User: The target is an acyltransferase from Methanosarcinaceae.

Target sequence: MTKINKIHNISKAEELFRSCLMKIAKSIFSYKLRRSIYRYLGMKIGKDSFIGSGLEVIDITLANQIILGERVTIAPSATIVVSSGPNKSKLSRIYPRKIEKVIIDDDAWIGTGSILLPGVKIGTMSIVGSGSVVTKDVQPYTIVAGVPAKIIKRIEVDSDENSF

Starting binder: MSEEERAALIDIYIDFFDSEDEDDPPPEEARALLARMRELRARGATPEAFRKALRVFLAFQARHGGR

The two are predicted to dock like this:
Amino acid sequence: MTKINKIHNISKAEELFRSCLMKIAKSIFSYKLRRSIYRYLGMKIGKDSFIGSGLEVIDITLANQIILGERVTIAPSATIVVSSGPNKSKLSRIYPRKIEKVIIDDDAWIGTGSILLPGVKIGTMSIVGSGSVVTKDVQPYTIVAGVPAKIIKRIEVDSDENSF
Amino acid sequence: MSEEERAALIDIYIDFFDSEDEDDPPPEEARALLARMRELRARGATPEAFRKALRVFLAFQARHGGR
Repeated sequence: MTKINKIHNISKAEELFRSCLMKIAKSIFSYKLRRSIYRYLGMKIGKDSFIGSGLEVIDITLANQIILGERVTIAPSATIVVSSGPNKSKLSRIYPRKIEKVIIDDDAWIGTGSILLPGVKIGTMSIVGSGSVVTKDVQPYTIVAGVPAKIIKRIEVDSDENSF
Repeated sequence: MSEEERAALIDIYIDFFDSEDEDDPPPEEARALLARMRELRARGATPEAFRKALRVFLAFQARHGGR
């Protein structure tokens, strides 16, 4: 059993099945079926949210640590990292494994090929530019991009909530 | 395929038909198919229930362009 499976007491057969489901979800054409598979795997996904092809979840057995709000867009080939650590490297004495939730609030747009690291919160109406590596929280109404992602600009929106 | 795996796949189909999306609400057909999927799931995830669920899902996809 892997370290994660020991923590969650998941059989090897169940781990394999879930990994196969993610492989299917990553490659199928129907985005609604893809979203249903990720929900089964444990992701919380609000209504009207879109999950692009090729979404990688690390590790998939921790998908229940990923929370998407409503009307979120995840463009193709994104990676969401919930668990990260250098396994048996001596670095593990200095940098132990992190397992932290990733939260993506309503209306956020995650660009193609972006990587979200453990523990980040992507604020409502924010944009993560394609190919970015997000290492810190993104405030609402903010565009970030780059490796590591940095603030590009703030999104200006009329303050009248009724205009949405 | 184990009973647990068949049950998982039927539950995925239930979620697919039980969509609450605003712009693409389930048509009357999808509501009827949701009820059928739940009935098949309630019988237990036998090989026969799974084959019926899969056939229902594939027929829906063929009629609606695989969306």

Every structure and effect discussed here is predicted, and none comes from measurement.

The first round makes F16L and F57Y. The binder's F16, in helix 1, packs against the target's K32 and L33 and has a backbone hydrogen bond with S36. F57, in helix 3, also rests on L33. What is your best estimate of the effect on binding?

Reply: Much weaker, by this estimate, so the starting binder remains the template. No reliable pose emerges. A smaller leucine and an added hydroxyl may disturb the packing around the target's L33, though either could be responsible.

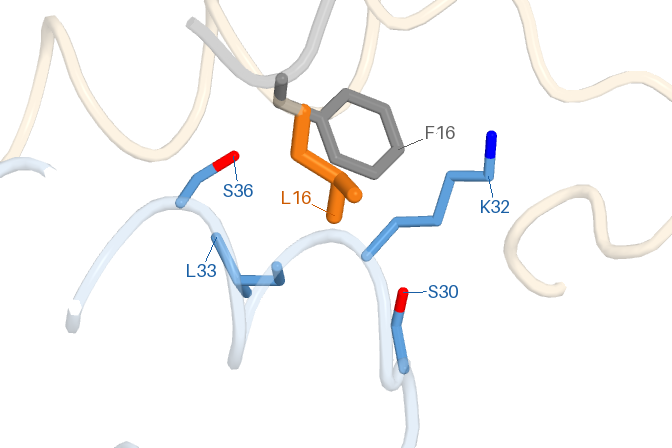
F16L beside the target's K32, L33 and S36, with the old side chain gray, the new one orange and target residues blue. Here and below, any dashes link polar atoms that lie close in one sampled model; the text counts only contacts that most of the models share.

User: Next are E20P and E22S, in the binder's loop. E20 grazes the target's K47, while E22 has a backbone hydrogen bond with D48, close to its like charge. Which binds more strongly, variant or template?

Reply: The variant is predicted to, and becomes the template. P20 has no lasting contact, while S22 keeps the backbone bond and adds a hydrogen bond to the target's D48. The binder's S19 gains bonds to the target's R35 and R39. Binder D21 trades its bond and packing with D48 for a bond to Y31, and binder D24 stops packing on K32. Relieved repulsion and a stiffer loop could both contribute.

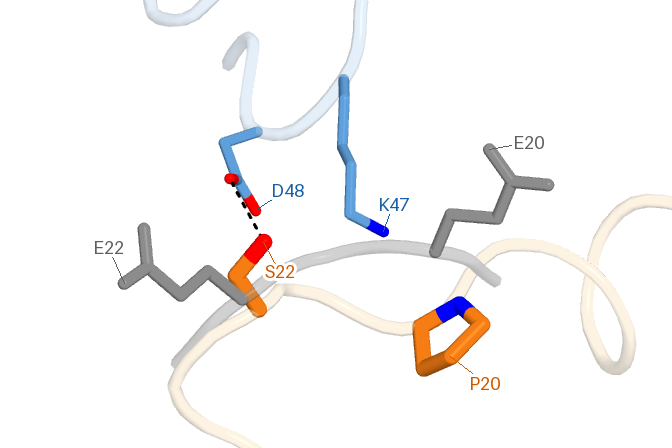
E20P and E22S near the target's K47 and D48.

User: Loop residue D21 now bonds to the target's Y31 and forms a salt bridge with R35, near D48, which S22 holds. If we make D21S and S22A, do we lose affinity?

Reply: Yes, predicted affinity falls sharply, and the binder has no dependable placement. Serine cannot form the salt bridge and alanine has no hydroxyl, so the loop probably loses its polar anchors.

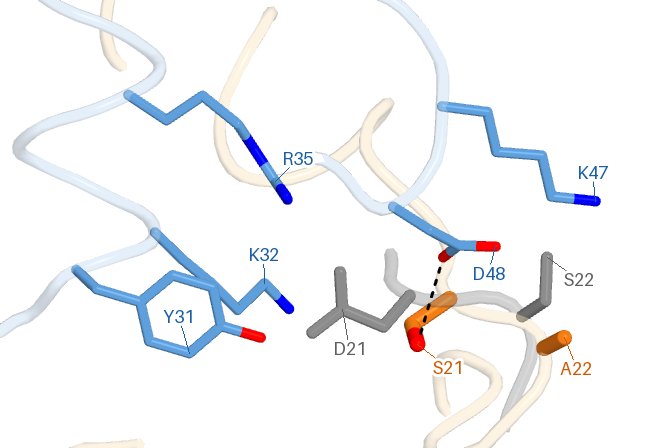
D21S and S22A with the target's Y31, R35 and D48.

User: A8, in helix 1, sits against the target's F17 and Y40, and F57 against L33. Do A8M and F57L strengthen, weaken or preserve binding?

Reply: They weaken it greatly, by this estimate. M8 touches the same target rings, but L57 no longer holds L33. That lost hydrophobic contact is a plausible cause, although methionine's bulk may also matter.

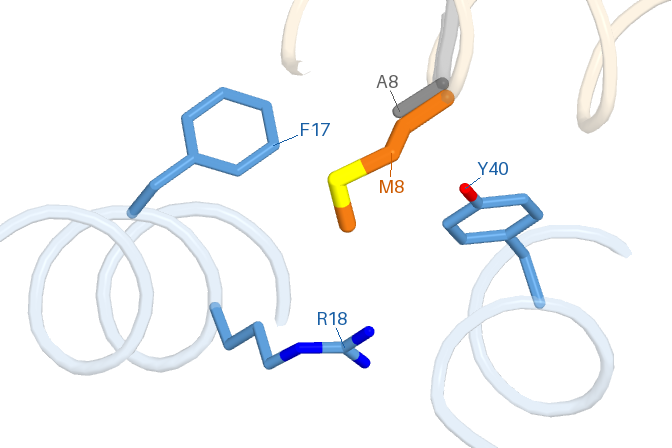
A8M beside the target's F17, R18 and Y40.

User: In helix 1, L9 brushes the target's F17 and L21, and I12 nestles among L21, S36, I37 and Y40. How does L9H with I12R rank against the template?

Reply: The template is expected to bind far more strongly, and the variant finds no convincing pose. These polar side chains likely suit the largely hydrophobic patch poorly, since burying a charge like arginine's is costly.

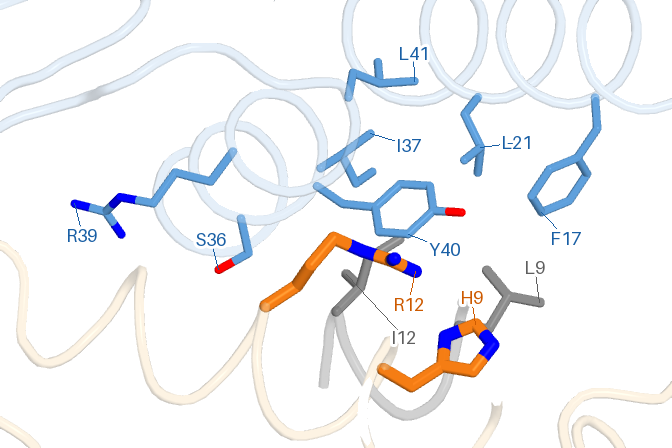
L9H and I12R, laid onto the template's pose, near the target's F17, L21, I37 and Y40.

User: E5, in helix 1, leans on the target's F17. Loop residue S19 has a backbone bond with R35 and a hydrogen bond to R39. Would E5D and S19H cost affinity?

Reply: Yes, predicted affinity falls. D5 still touches the target's F17 and H19 keeps the backbone bond, but it only packs against R39. The missing hydrogen bond may explain the decline, though D5's shorter reach could contribute.

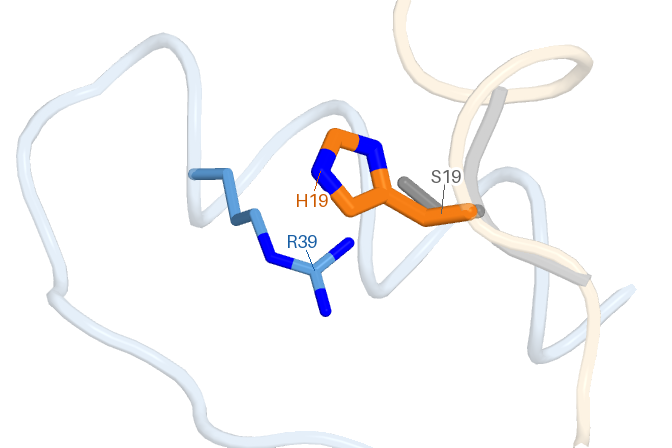
S19H next to the target's R39.

User: F16 covers the target's K32 and L33, and loop residue D24 forms a salt bridge with K32. What do you estimate for F16E with D24S?

Reply: Far weaker binding is predicted, with no trustworthy pose. Glutamate might seem a partner for the target's K32, but it presumably cannot replace a ring against L33, and serine gives up the existing salt bridge.

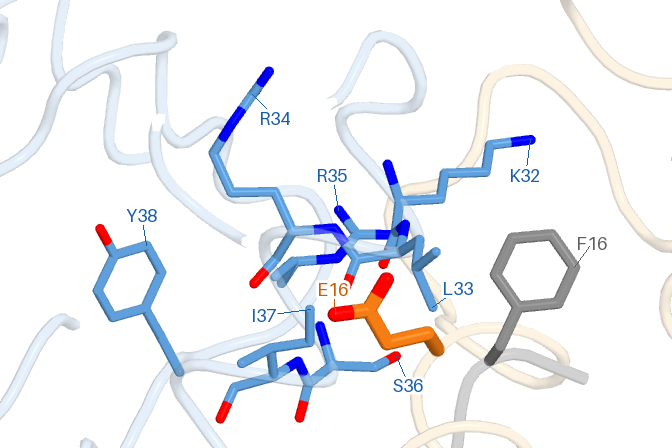
F16E, laid onto the template's pose, by the target's K32, L33 and S36.

User: Take A8L and F16Y, where the alanine meets the target's F17 and Y40, and the phenylalanine meets K32, L33 and S36. Which design binds more strongly?

Reply: The template, by a wide predicted margin. The variant's placement is uncertain. Leucine may crowd the target's rings, or tyrosine's hydroxyl may fit badly; this round cannot separate them.

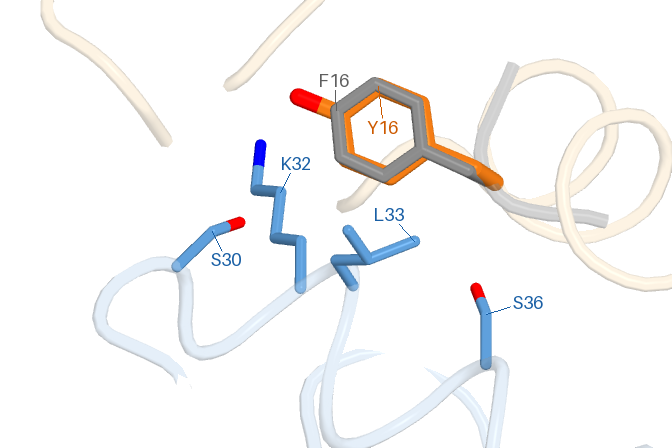
F16Y with the target's S30, K32, L33 and S36.

User: Now pair F16Y with S19T, at the serine that bonds to the target's R35 and R39. Do we lose affinity?

Reply: No, predicted affinity is kept, and the template stays. Y16 retains phenylalanine's contacts, while T19 keeps serine's bonds and also packs on the target's R39. Preserving the ring and the hydroxyl seems sufficient, which makes A8L the likelier problem in the previous round.

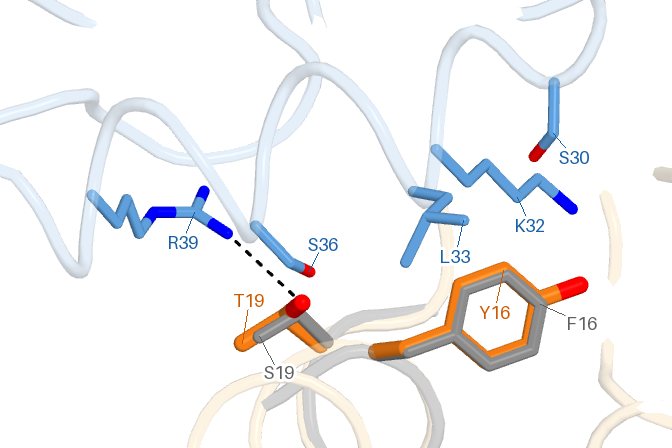
F16Y and S19T by the target's K32, L33, S36 and R39.

User: D24 pairs with the target's K32, and F57 lies on L33. Do D24M and F57I strengthen, weaken or preserve binding?

Reply: They weaken it severely, by this estimate, leaving no credible pose. Methionine cannot balance the lysine's charge, and isoleucine may not reach where the ring did.

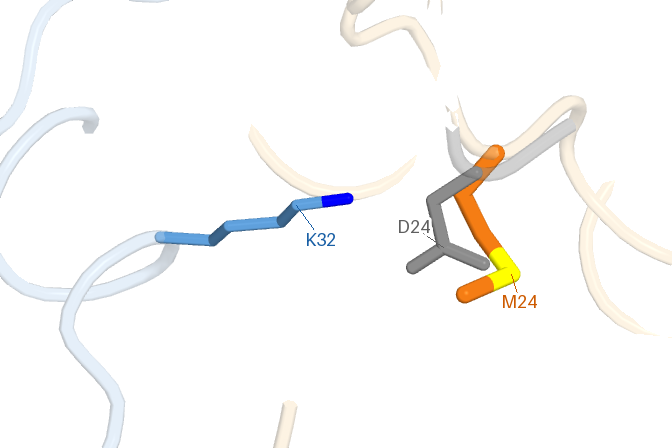
D24M opposite the target's K32.

User: L9 skims the target's F17 and L21, and I12 fills the patch formed by L21, S36, I37 and Y40. How would you rank L9M with I12L?

Reply: Far below the template in predicted binding, with no settled pose. Both mutations remain hydrophobic, so shape may matter here. Leucine branches farther from the backbone than isoleucine and could fit poorly, but M9 may share the blame.

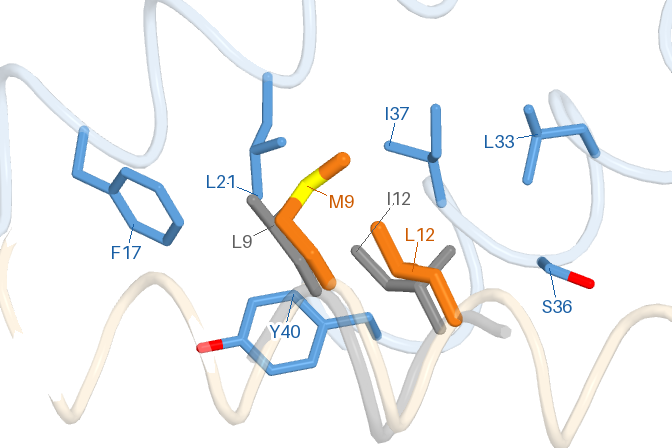
L9M and I12L among the target's F17, L21, I37 and Y40.

User: D21 engages the target's Y31 and R35, and F57 touches L33. If we make D21E and F57L, does affinity drop?

Reply: Yes, steeply in the prediction. E21 keeps the hydrogen bond and salt bridge, remains near the target's D48 and adds packing on Y31 and K32. The binder's G66 gains a backbone bond with the target's S30. Yet L57 only grazes L33. Both F57L variants loosen that contact, which casts suspicion on the leucine without isolating it.

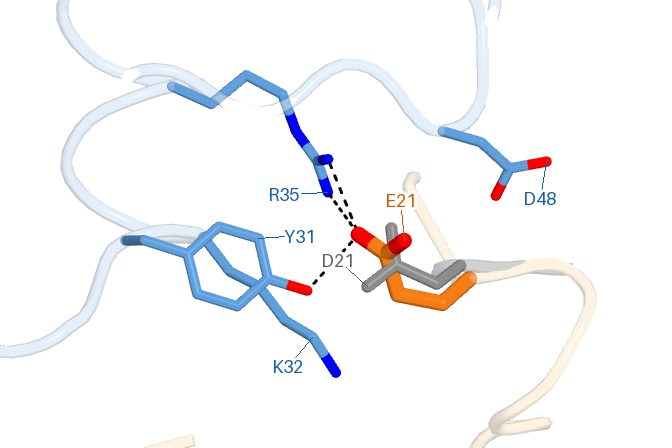
D21E with the target's Y31, K32, R35 and D48.

User: E5 touches the target's F17, and A8 touches F17 and Y40. What is your estimate for E5N with A8E?

Reply: Binding is predicted to weaken greatly. Those contacts persist, and the binder's L9 now packs on F17, but E8 lies near the target's E14. The binder's D23 also approaches the target's D48, and S19 loses its bond to R39. Repulsion between acids may outweigh the added packing.

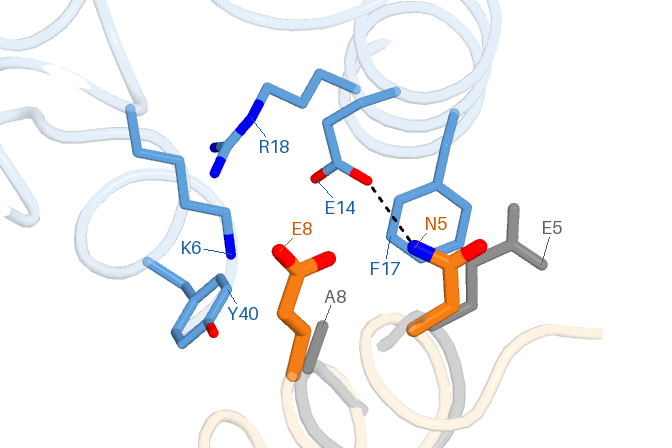
E5N and A8E near the target's E14, F17 and Y40.

User: Consider S19R and F57Y, replacing the serine bonded to the target's R35 and R39 and the ring on L33. Which is stronger, variant or template?

Reply: The template is expected to be much stronger, and the variant yields no reliable pose. R19 would bring positive charge toward the target's arginines, probably repelling them. Y57 also appeared in the first round's large loss, so it may contribute.

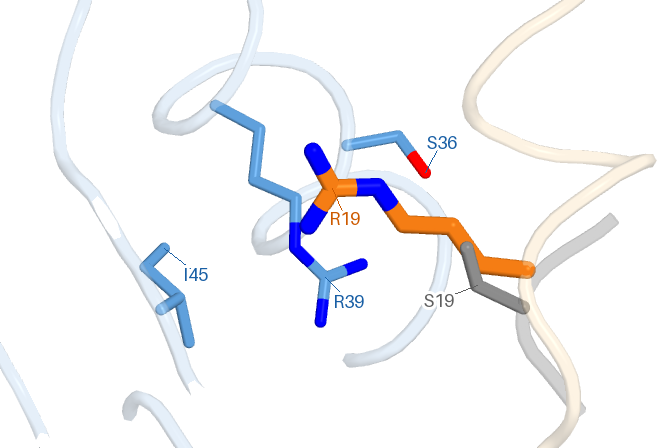
S19R, laid onto the template's pose, near the target's S36, R39 and I45.

User: In helix 1, E3 has no lasting target contact, and L9 lightly touches the target's F17 and L21. Do we lose affinity with E3A and L9I?

Reply: No, we gain predicted affinity, and this variant becomes the template. A3 has no steady contact either, and I9 just brushes the target's F17. The contacts do not explain the gain, and neither mutation can be credited alone.

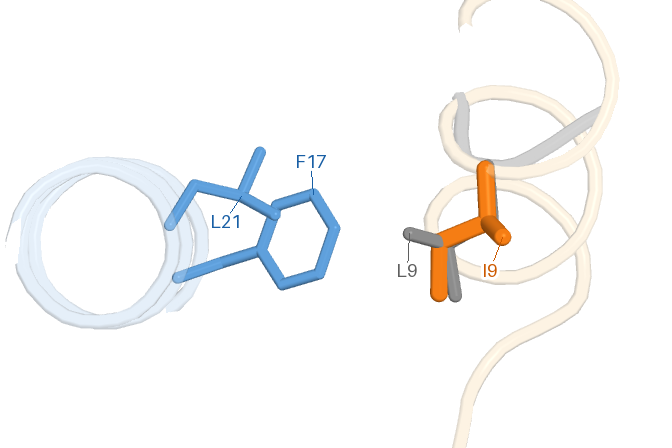
L9I beside the target's F17 and L21.

User: I12 occupies the patch around the target's L21 and I37, and D21 holds Y31 and R35. Do I12H and D21H strengthen, weaken or preserve binding?

Reply: They weaken it drastically, by this estimate, and no clear pose remains. Histidine is probably too flat and polar for the patch, and it lacks the negative charge that pairs with the target's R35.

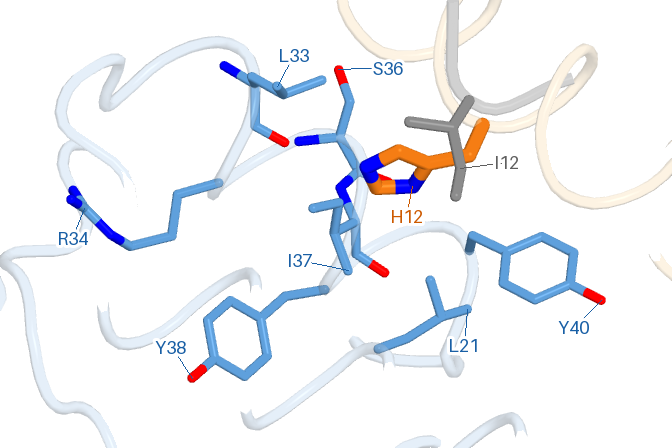
I12H, laid onto the template's pose, among the target's L21, S36, I37 and Y40.

User: Y13, in helix 1, packs on the target's L33, while D21 pairs with R35 and bonds to Y31. Where does Y13P with D21F rank?

Reply: Far behind the template in predicted binding, without a dependable pose. Proline likely distorts the helix as well as removing a ring, and phenylalanine cannot supply aspartate's polar bonds.

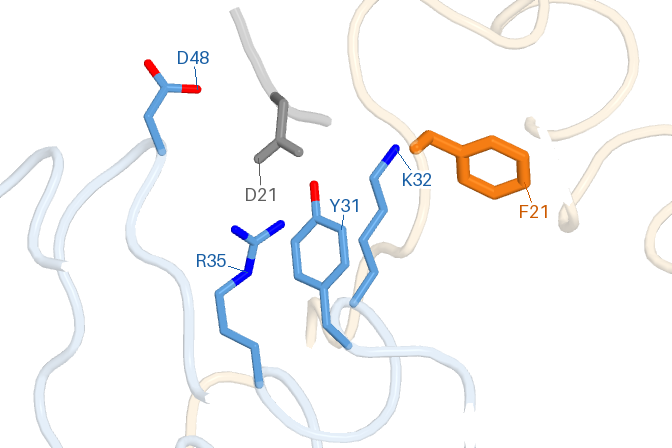
D21F, laid onto the template's pose, by the target's Y31, R35 and D48.

User: On this template, F16 still meets the target's K32, L33 and S36, and S19 meets R35 and R39. Do F16Y and S19T cost affinity here?

Reply: No, predicted affinity is about the same, so the template is unchanged. Again the contacts survive and T19 adds packing on the target's R39, suggesting that both positions tolerate these close relatives.

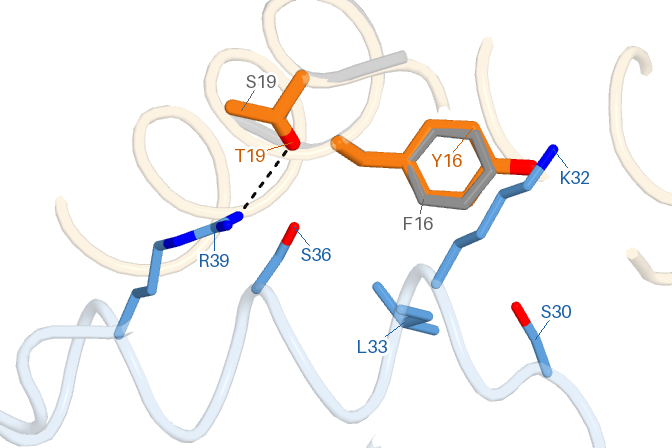
F16Y and S19T with the target's K32, L33, S36 and R39.

User: Which design comes out best overall?

Reply: The one carrying E3A, L9I, E20P and E22S. It has a confidently modelled interface and is predicted to bind far better than the starting binder.

Final sequence: MSAEERAAIIDIYIDFFDSPDSDDPPPEEARALLARMRELRARGATPEAFRKALRVFLAFQARHGGR

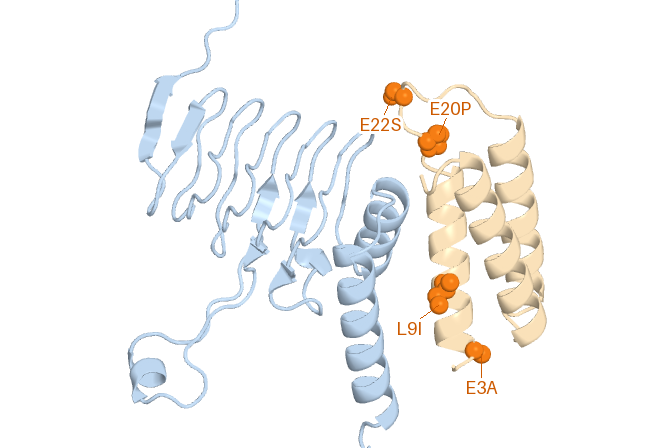
The final complex, with the target pale blue, the binder pale orange and the side chains changed from the start as orange spheres.

User: What does this target want from a binder?

Reply: Mutations came in pairs, so individual preferences are inferred. The predictions favor a closely fitted hydrophobic face: small A8 against the target's F17 and Y40, I12 in the patch around L21 and I37, and aromatic rings at binder positions 13, 16 and 57 around L33. Position 16 accepts tyrosine, whereas every variant replacing F57 fares much worse.

Alongside that face, they favor acids at binder positions 15, 21 and 24, opposite the target's R39, R35 and K32, although D15 was never varied. Serine or threonine suits position 19, by the target's R39, and serine at 22, together with P20, suits the approach to D48.

They argue against bulk at position 8, reshaping I12, proline within helix 1, polar side chains in the hydrophobic patch, and like charges near the target's E14, D48 or arginines.